How does a binder cover a surface where oily side chains lie among charged ones and exposed backbone? Burying nonpolar atoms is generally favorable, but each polar group that loses its water needs a new partner. That is the problem posed by this site on a HicB-like antitoxin domain-containing protein from Lactobacillales.

Target sequence: MLFYLAVFTQGERYITVTFPDIPSAITQGKTQEEALEMAQEVLGFALEDYEKYPKASDIVELQKQHPESTIAVIGIDMAAYNRRYHSKKAPNPFD

Starting nanobody: QVQLQESGGGLVQAGGSLRLSCAASGRIPDNTLMAWFRQTPGKEREFVAAIFWGDGEPLYADSVKGRLTISRGNAKNTVSLQMNVLKPDDTAVYYCAAGDYDGGRYRRYWGQGTQVTVSS

The two are predicted to dock like this:
């Protein structure tokens, strides 16, 4: 079980989700519930590219950098993720 | 199925500028995230910039903030990346990407990439 911090930033129409420790993990949702769902999915997708998983940042320091954003802990079980998606992935030139 | 084609890469001197373009073929859903990533050999892909097909604000990596500008292009179904004050560290293959949510699955589509080389 891996845990990473996600930064949720409310825009006019979308909540943007970024992971400071995983630059390729960026997505969005129209509601807070959708943004949370998308955060977990994009985290799994992005982590597939890593041989060694990145170190997680400290929440206190991250909150100082993003005073108007919500920070949440997003957990993922990569073994479960890989079982669900490994044999059914859409074509992707980086897979 | 969305297909993406990048153009505008090349060789440029440090301090110079380039404008990258990404043309999408097929239908692009309104809530699609369009993004630029870059990669050098032996390293992970690095996020550069993103813009939502709708009315979102552009997003930038800290390393490029103030130098690169993502926008919708003049042509239909295009996204552009204006790159100013280029540095040798900006040398990479630049990929256009589109991400969408498909009923419980996240999908991301990638172009073939365009090389940007910044000489000192």
């Amino acid at each position: 079980m891996l845990f990473y911090l996600a930064v949720f930033t409310q825009g006019e129409r979308y909540i943007t989700v970024t992971f400071p420790d995983i630059p390729s993990a960026i997505t969005q949702g129209k509601t807070q519930e959708e943004a949370l769902e998308m955060a977990q999915e994009v985290l799994g997708f992005a982590l597939e590219d890593y041989e060694k998983y990145p170190k997680a940042s400290d929440i206190v320091e991250l909150q100082k950098q993003h005073p108007e954003s919500t920070i949440a802990v997003i957990g993922i079980d990569m073994a479960a993720y890989n079982r669900r998606y490994h044999s059914k992935k859409a074509p992707n030139p980086f897979d | 199925q969305v297909q993406l084609q990048e153009s505008g890469g090349g060789l440029v001197q440090a301090g110079g500028s380039l404008r990258l373009s990404c043309a999408a073929s097929g239908r692009i859903p309104d809530n699609t995230l369009m993004a630029w990533f870059r990669q050098t050999p032996g390293k992970e892909r690095e996020f550069v910039a993103a813009i939502f097909w709708g009315d979102g604000e552009p997003l930038y990596a800290d390393s490029v903030k103030g130098r690169l500008t993502i926008s919708r292009g003049n042509a239909k179904n295009t996204v552009s990346l204006q790159m100013n004050v280029l540095k040798p560290d900006d040398t990479a293959v630049y990929y256009c990407a589109a991400g969408d949510y498909d009923g419980g699955r996240y999908r991301r589509y990638w172009g073939q990439g365009t090389q940007v080389t910044v000489s000192s």

Every structure and outcome here is a computer prediction, with nothing measured. Residues are numbered sequentially along each chain, not by an antibody scheme. Each candidate makes mutations in the template, the best nanobody so far, whose three binding loops are CDR1, CDR2 and CDR3.

## Candidate 1

What happens when Arg107→Tyr trades a charge in CDR3 for an aromatic ring?

Prediction: The modelled interface improves. Arginine has no steady contact, whereas tyrosine rests against target Ser24 and hydrogen-bonds to its backbone. The nanobody also shifts, bringing its Phe52 onto target Ile26, so the gain may not be purely local. This becomes the template.

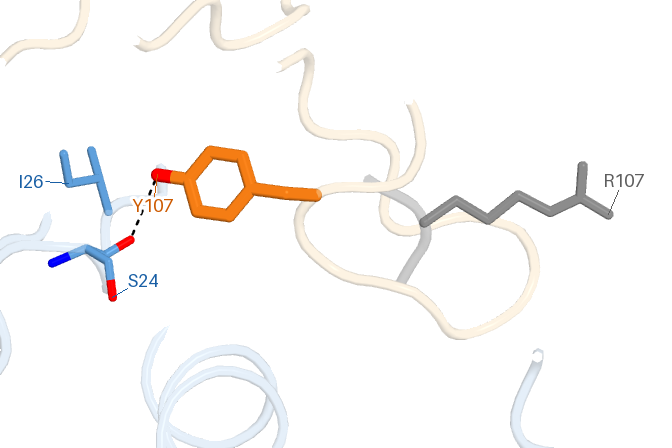
Arg107→Tyr, with the old binder overlaid on the new pose: old side chain gray, new one orange, and target Ser24 and Ile26 blue. The close-ups each come from a single predicted structure, whose polar contacts are dashed; the discussion ignores those that don't recur across predictions.

## Candidate 2

How does CDR3 respond to Gly99→Gln/Asp100→Val?

Prediction: The pair improves the modelled interface and is carried forward. Unlike glycine, Gln99 reaches target Phe45 and hydrogen-bonds to the backbone of target Ile26, while position 100 has no steady partner before or after. In the shifted pose, binder Tyr106 gains a hydrogen bond to target Thr27, and Tyr107 loses its bond to target Ser24. Glutamine has the visible contacts, but its effect cannot be separated from valine's.

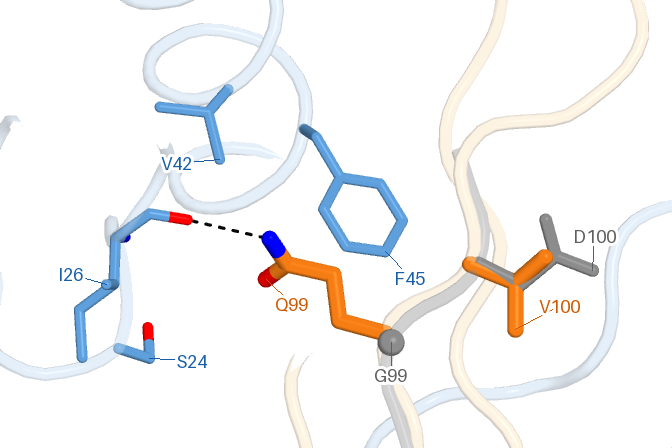
Gly99→Gln/Asp100→Val with target Ser24, Ile26, Val42 and Phe45.

## Candidate 3

What follows from Arg108→Gln, which leaves this CDR3 position polar but neutral?

Prediction: The modelled interface deteriorates. Glutamine still lies against target Phe45, but loses arginine's salt bridge to target Asp49 and its hydrogen bond to the target backbone at Ser24. Packing alone seems insufficient here, and the template stays.

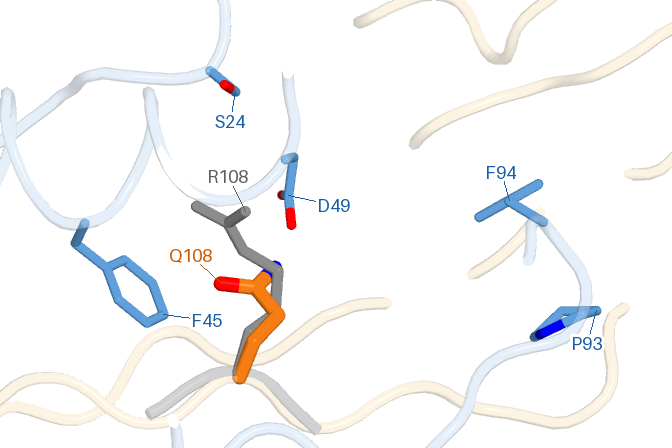
Arg108→Gln with target Ser24, Phe45 and Asp49.

## Candidate 4

What does Arg105→Glu/Tyr109→Ile do, reversing a charge and removing a ring in CDR3?

Prediction: The modelled interface is essentially unchanged, and neither mutation is kept. Glutamate leans on target Tyr85 as arginine does, suggesting that this contact needs no particular charge. Neither residue at 109 steadily touches the target.

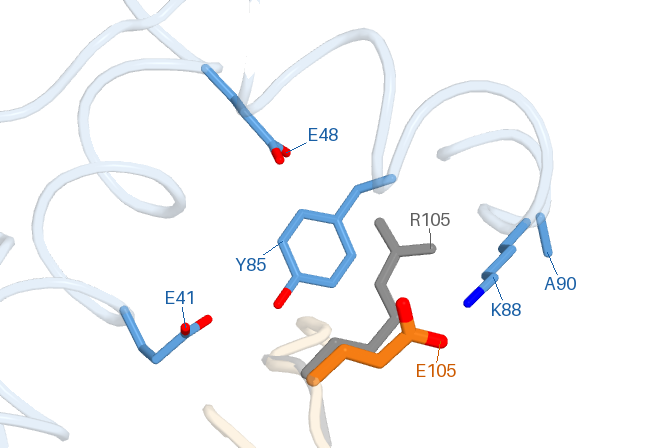
Arg105→Glu with target Glu41, Glu48, Tyr85 and Lys88.

## Candidate 5

Suppose two CDR3 rings are removed by Tyr106→Gly/Tyr109→Ser: what then?

Prediction: The modelled interface deteriorates sharply. Tyr106 lies across Met38, Glu41, Val42 and Phe45 of a target helix and hydrogen-bonds to target Thr27; glycine only grazes the surface. Ser109 brushes target Ala90, where tyrosine has no steady contact. Lost helix packing is a plausible cause, though the mutations are not separated.

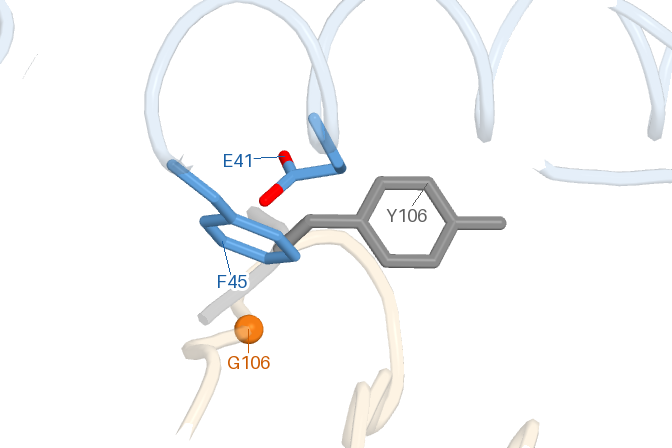
Tyr106→Gly with target Glu41 and Phe45, the old binder overlaid on the new pose.

## Candidate 6

In CDR2, what comes of Phe52→Thr/Asp55→Lys?

Prediction: Together they make the modelled interface deteriorate. Phe52 covers the target strand at Ile26, Thr27 and Gln28, while threonine, in a shifted pose, meets target Tyr14 instead. Lys55 puts a positive charge beside target Arg13, where aspartate forms a salt bridge. Lost packing and repulsion may both contribute.

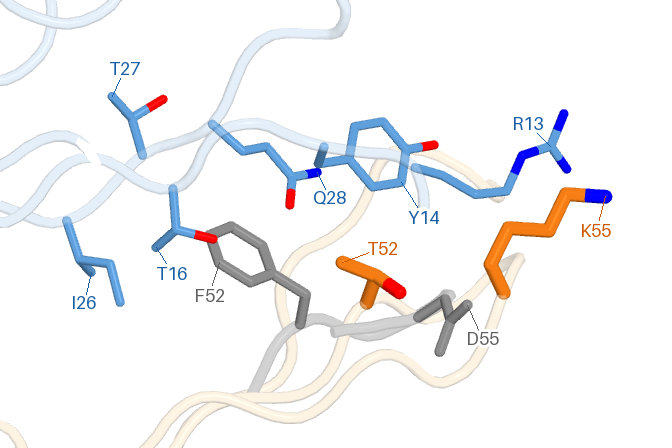
Phe52→Thr/Asp55→Lys with target Arg13, Tyr14, Ile26, Thr27 and Gln28.

## Candidate 7

How do two aliphatic replacements in CDR3, Arg105→Leu/Tyr106→Val, fare?

Prediction: The modelled interface deteriorates greatly. Leu105 keeps contact with target Tyr85 and adds Lys88. Val106 touches target Glu41 and Phe45 and makes a backbone hydrogen bond to Tyr85, but no longer reaches Thr27, Met38 or Val42. The pose shifts, perhaps because valine is too short to span the helix face.

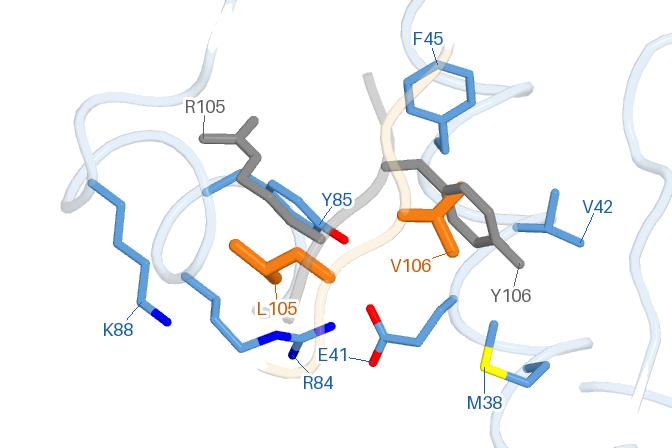
Arg105→Leu/Tyr106→Val with target Met38, Glu41, Val42, Phe45, Tyr85 and Lys88.

## Candidate 8

What about Tyr106→Ile alone, placing a branched hydrocarbon in CDR3?

Prediction: A large deterioration of the modelled interface follows. Isoleucine touches the same target helix residues as tyrosine, without the bond to target Thr27. However, the nanobody moves, and its Phe52 leaves target Ile26 and Thr27. A branched chain apparently cannot seat the binder as a flat ring does, even with the same neighbors.

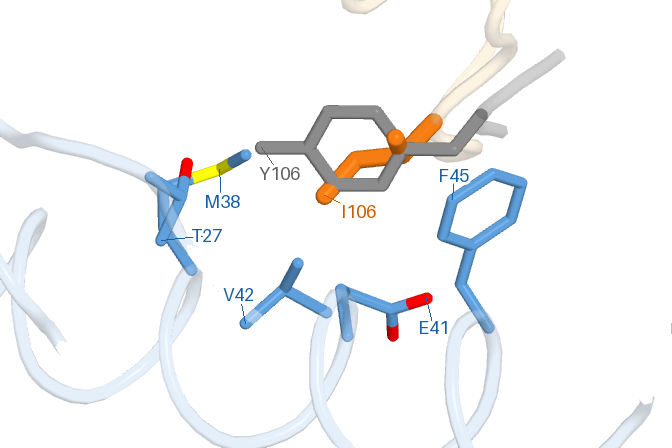
Tyr106→Ile with target Thr27, Met38, Glu41, Val42 and Phe45.

## Candidate 9

What results from Phe52→Leu/Tyr106→Glu, in CDR2 and CDR3?

Prediction: The modelled interface deteriorates severely. As the pose shifts, Leu52 meets target Tyr14 instead of the strand. Glu106 hydrogen-bonds to the backbone of target Val42 but gives up the ring's packing. A carboxylate probably suits this oily patch beside target Glu41 poorly, although either mutation could be costly.

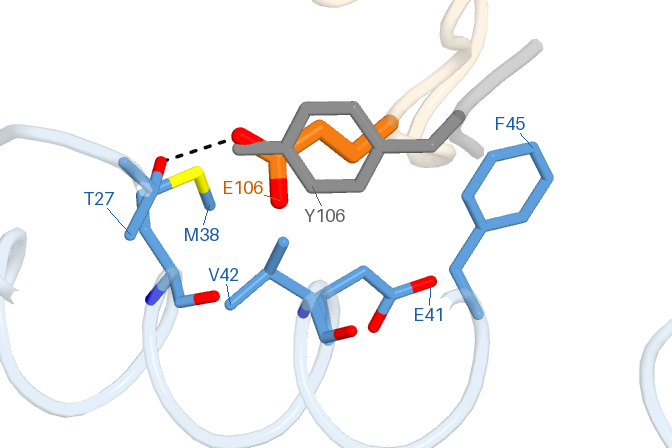
Tyr106→Glu with target Thr27, Met38, Glu41, Val42 and Phe45.

## Candidate 10

How does Leu33→Arg/Tyr101→His, in CDR1 and CDR3, play out?

Prediction: Here the modelled interface deteriorates steeply. In the template, Leu33 sits against target Ile26 and Tyr101 against target Met38. The candidate cannot be placed reliably on the target, so there are no new contacts to explain the loss.

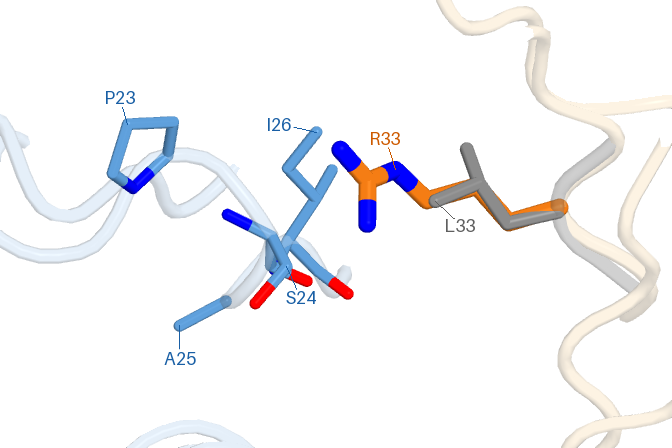
Leu33→Arg, overlaid on the template's pose, with target Pro23, Ser24, Ala25 and Ile26.

## Candidate 11

What if Gln99→Ile/Arg108→Trp makes CDR3 more hydrophobic?

Prediction: The modelled interface deteriorates drastically. Both template residues combine packing against target Phe45 with polar bonds, to the target backbone and, for Arg108, to target Asp49. Losing those bonds may matter, but the new pose is too uncertain to tell.

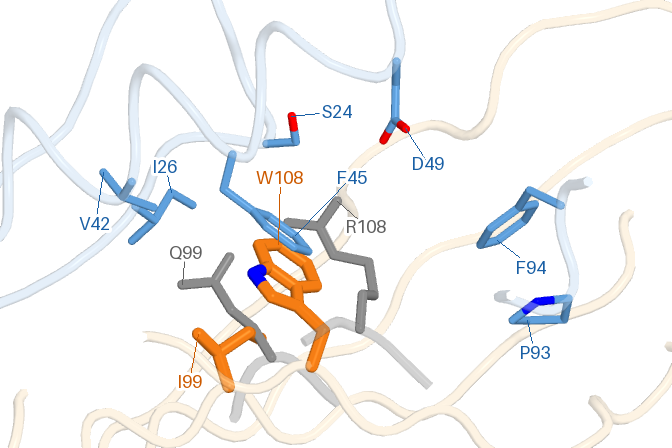
Gln99→Ile/Arg108→Trp with target Ser24, Ile26, Phe45 and Asp49.

## Candidate 12

Where does Tyr101→Ile/Tyr106→Ala lead, with smaller nonpolar groups in CDR3?

Prediction: It leads to a major deterioration of the modelled interface. Ile101 still touches target Met38, but Ala106 retains only target Phe45. The pose shifts, and binder Arg108 loses its salt bridge to target Asp49. Shrinking these side chains seems to disturb contacts elsewhere in the loop.

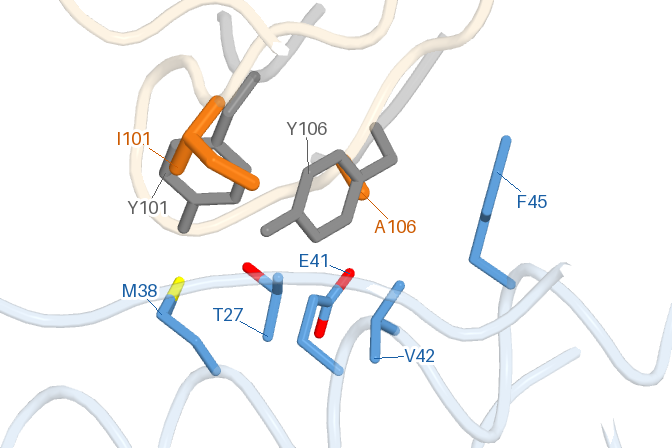
Tyr101→Ile/Tyr106→Ala with target Met38, Glu41, Val42 and Phe45.

## Candidate 13

What is the effect of Arg108→His in CDR3?

Prediction: With histidine, the modelled interface deteriorates. Contact with target Phe45 survives, but the bonds to target Ser24 and Asp49 do not. Histidine is shorter than arginine and mostly uncharged at neutral pH, which likely makes it a poorer partner for the aspartate.

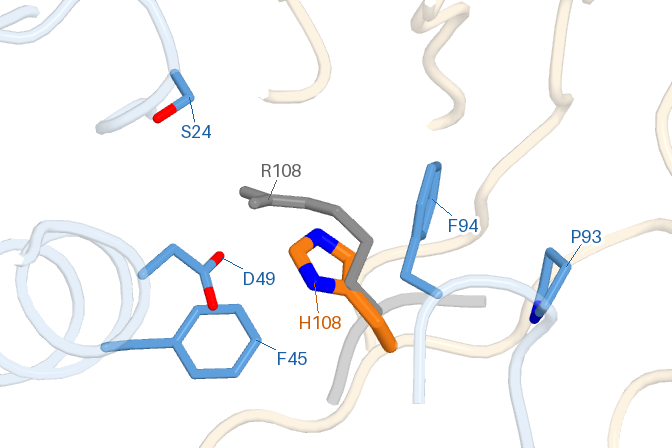
Arg108→His with target Ser24, Phe45 and Asp49.

## Candidate 14

What does Leu33→Arg do by itself in CDR1?

Prediction: The modelled interface deteriorates sharply, and no dependable pose emerges. This mutation is therefore enough for a large loss without Tyr101→His. Leucine lies against the hydrocarbon side chain of target Ile26, where a long, charged replacement is presumably hard to bury.

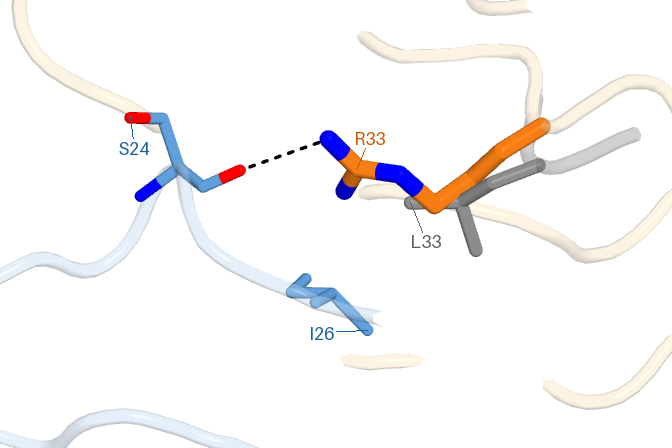
Leu33→Arg with target Ser24 and Ile26.

## Candidate 15

How does adding two rings to CDR3, Gly104→Tyr/Arg105→Tyr, turn out?

Prediction: The modelled interface holds about level, so the template stands. Tyr104 loses glycine's backbone hydrogen bond to target Tyr85 and only skims target Glu41 and Arg84. Tyr105 keeps target Tyr85, adds Lys88 and Lys89, and hydrogen-bonds to the latter's backbone. Gains and losses may cancel.

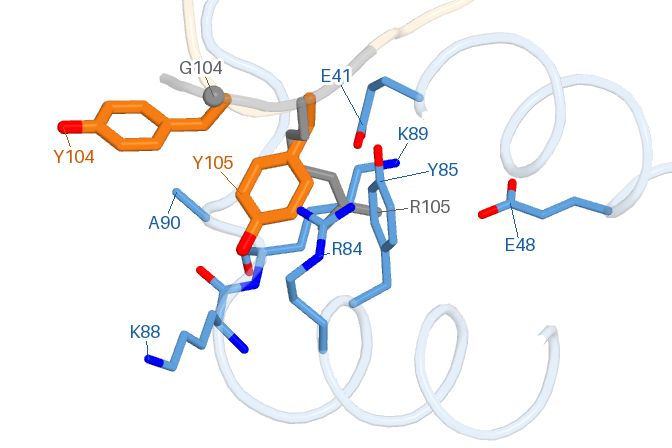
Gly104→Tyr/Arg105→Tyr with target Glu41, Arg84, Tyr85, Lys88 and Lys89.

## Candidate 16

What happens when Glu57→Leu/Tyr106→Phe removes a charge from CDR2 and a hydroxyl from CDR3?

Prediction: The modelled interface improves, making this the new template. Phe106 loses the hydrogen bond to target Thr27 but keeps the packing on target Met38, Glu41, Val42 and Phe45, suggesting that the ring matters more than the hydroxyl. Leu57 just brushes target Thr16, where glutamate has no steady contact. The pose shifts, and binder Asp55 loses its salt bridge to target Arg13. These contacts do not clearly explain the gain or assign it to either mutation.

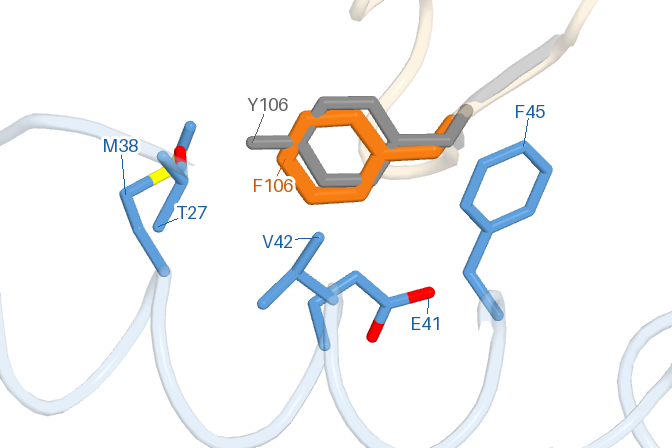
Tyr106→Phe with target Thr27, Met38, Glu41, Val42 and Phe45.

## Candidate 17

How does this template respond to Gly103→Arg/Arg108→Phe, which moves a positive charge along CDR3?

Prediction: Its modelled interface deteriorates. Arg103, like glycine, finds no steady partner. Phe108 keeps contact with target Phe45 but cannot form the salt bridge to target Asp49. The charge's location probably matters, since the loop's net charge is unchanged.

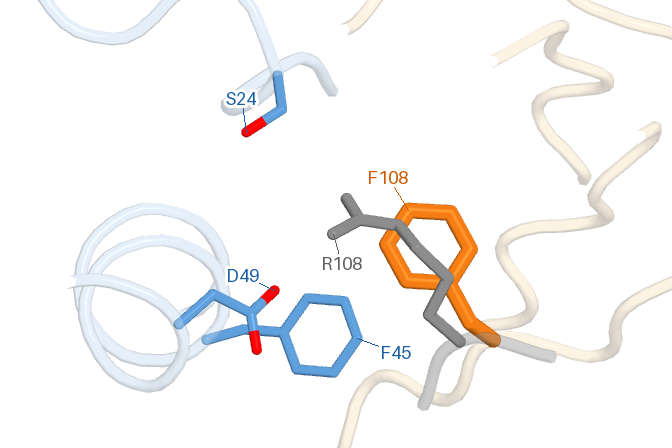
Arg108→Phe with target Ser24, Phe45 and Asp49.

## What the target wants

The best design is candidate 16, carrying Glu57→Leu/Gly99→Gln/Asp100→Val/Tyr106→Phe/Arg107→Tyr. Its modelled interface is greatly improved over the start and is predicted with confidence.

Final sequence: QVQLQESGGGLVQAGGSLRLSCAASGRIPDNTLMAWFRQTPGKEREFVAAIFWGDGLPLYADSVKGRLTISRGNAKNTVSLQMNVLKPDDTAVYYCAAQVYDGGRFYRYWGQGTQVTVSS

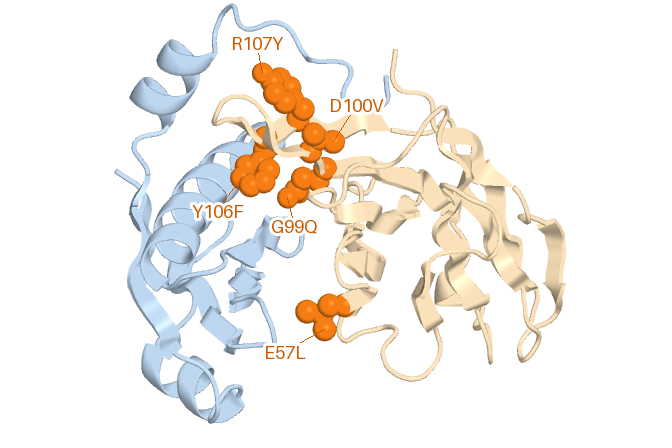
The final complex, with the target pale blue, the binder pale orange and side chains that differ from the start as orange spheres.

The predictions favor an aromatic ring at binder position 106, spread across target Met38, Glu41, Val42 and Phe45, with no need for a hydroxyl. They favor arginine at 108, which both touches target Phe45 and pairs with target Asp49. Around target Ile26, they favor the binder's hydrophobic Leu33 and Phe52, with Gln99 bonding to the target backbone, although 52 and 99 are only changed in pairs.

In the final model, binder Val100, Tyr107 and Tyr109 also lie along the target's tail between Ala90 and Pro93, though their individual worth there is unclear. Binder position 105 appears tolerant of varied side chains. What the predictions disfavor is a small, branched or acidic residue at 106, arginine at 33, and any replacement at 108 that keeps the packing but surrenders the salt bridge.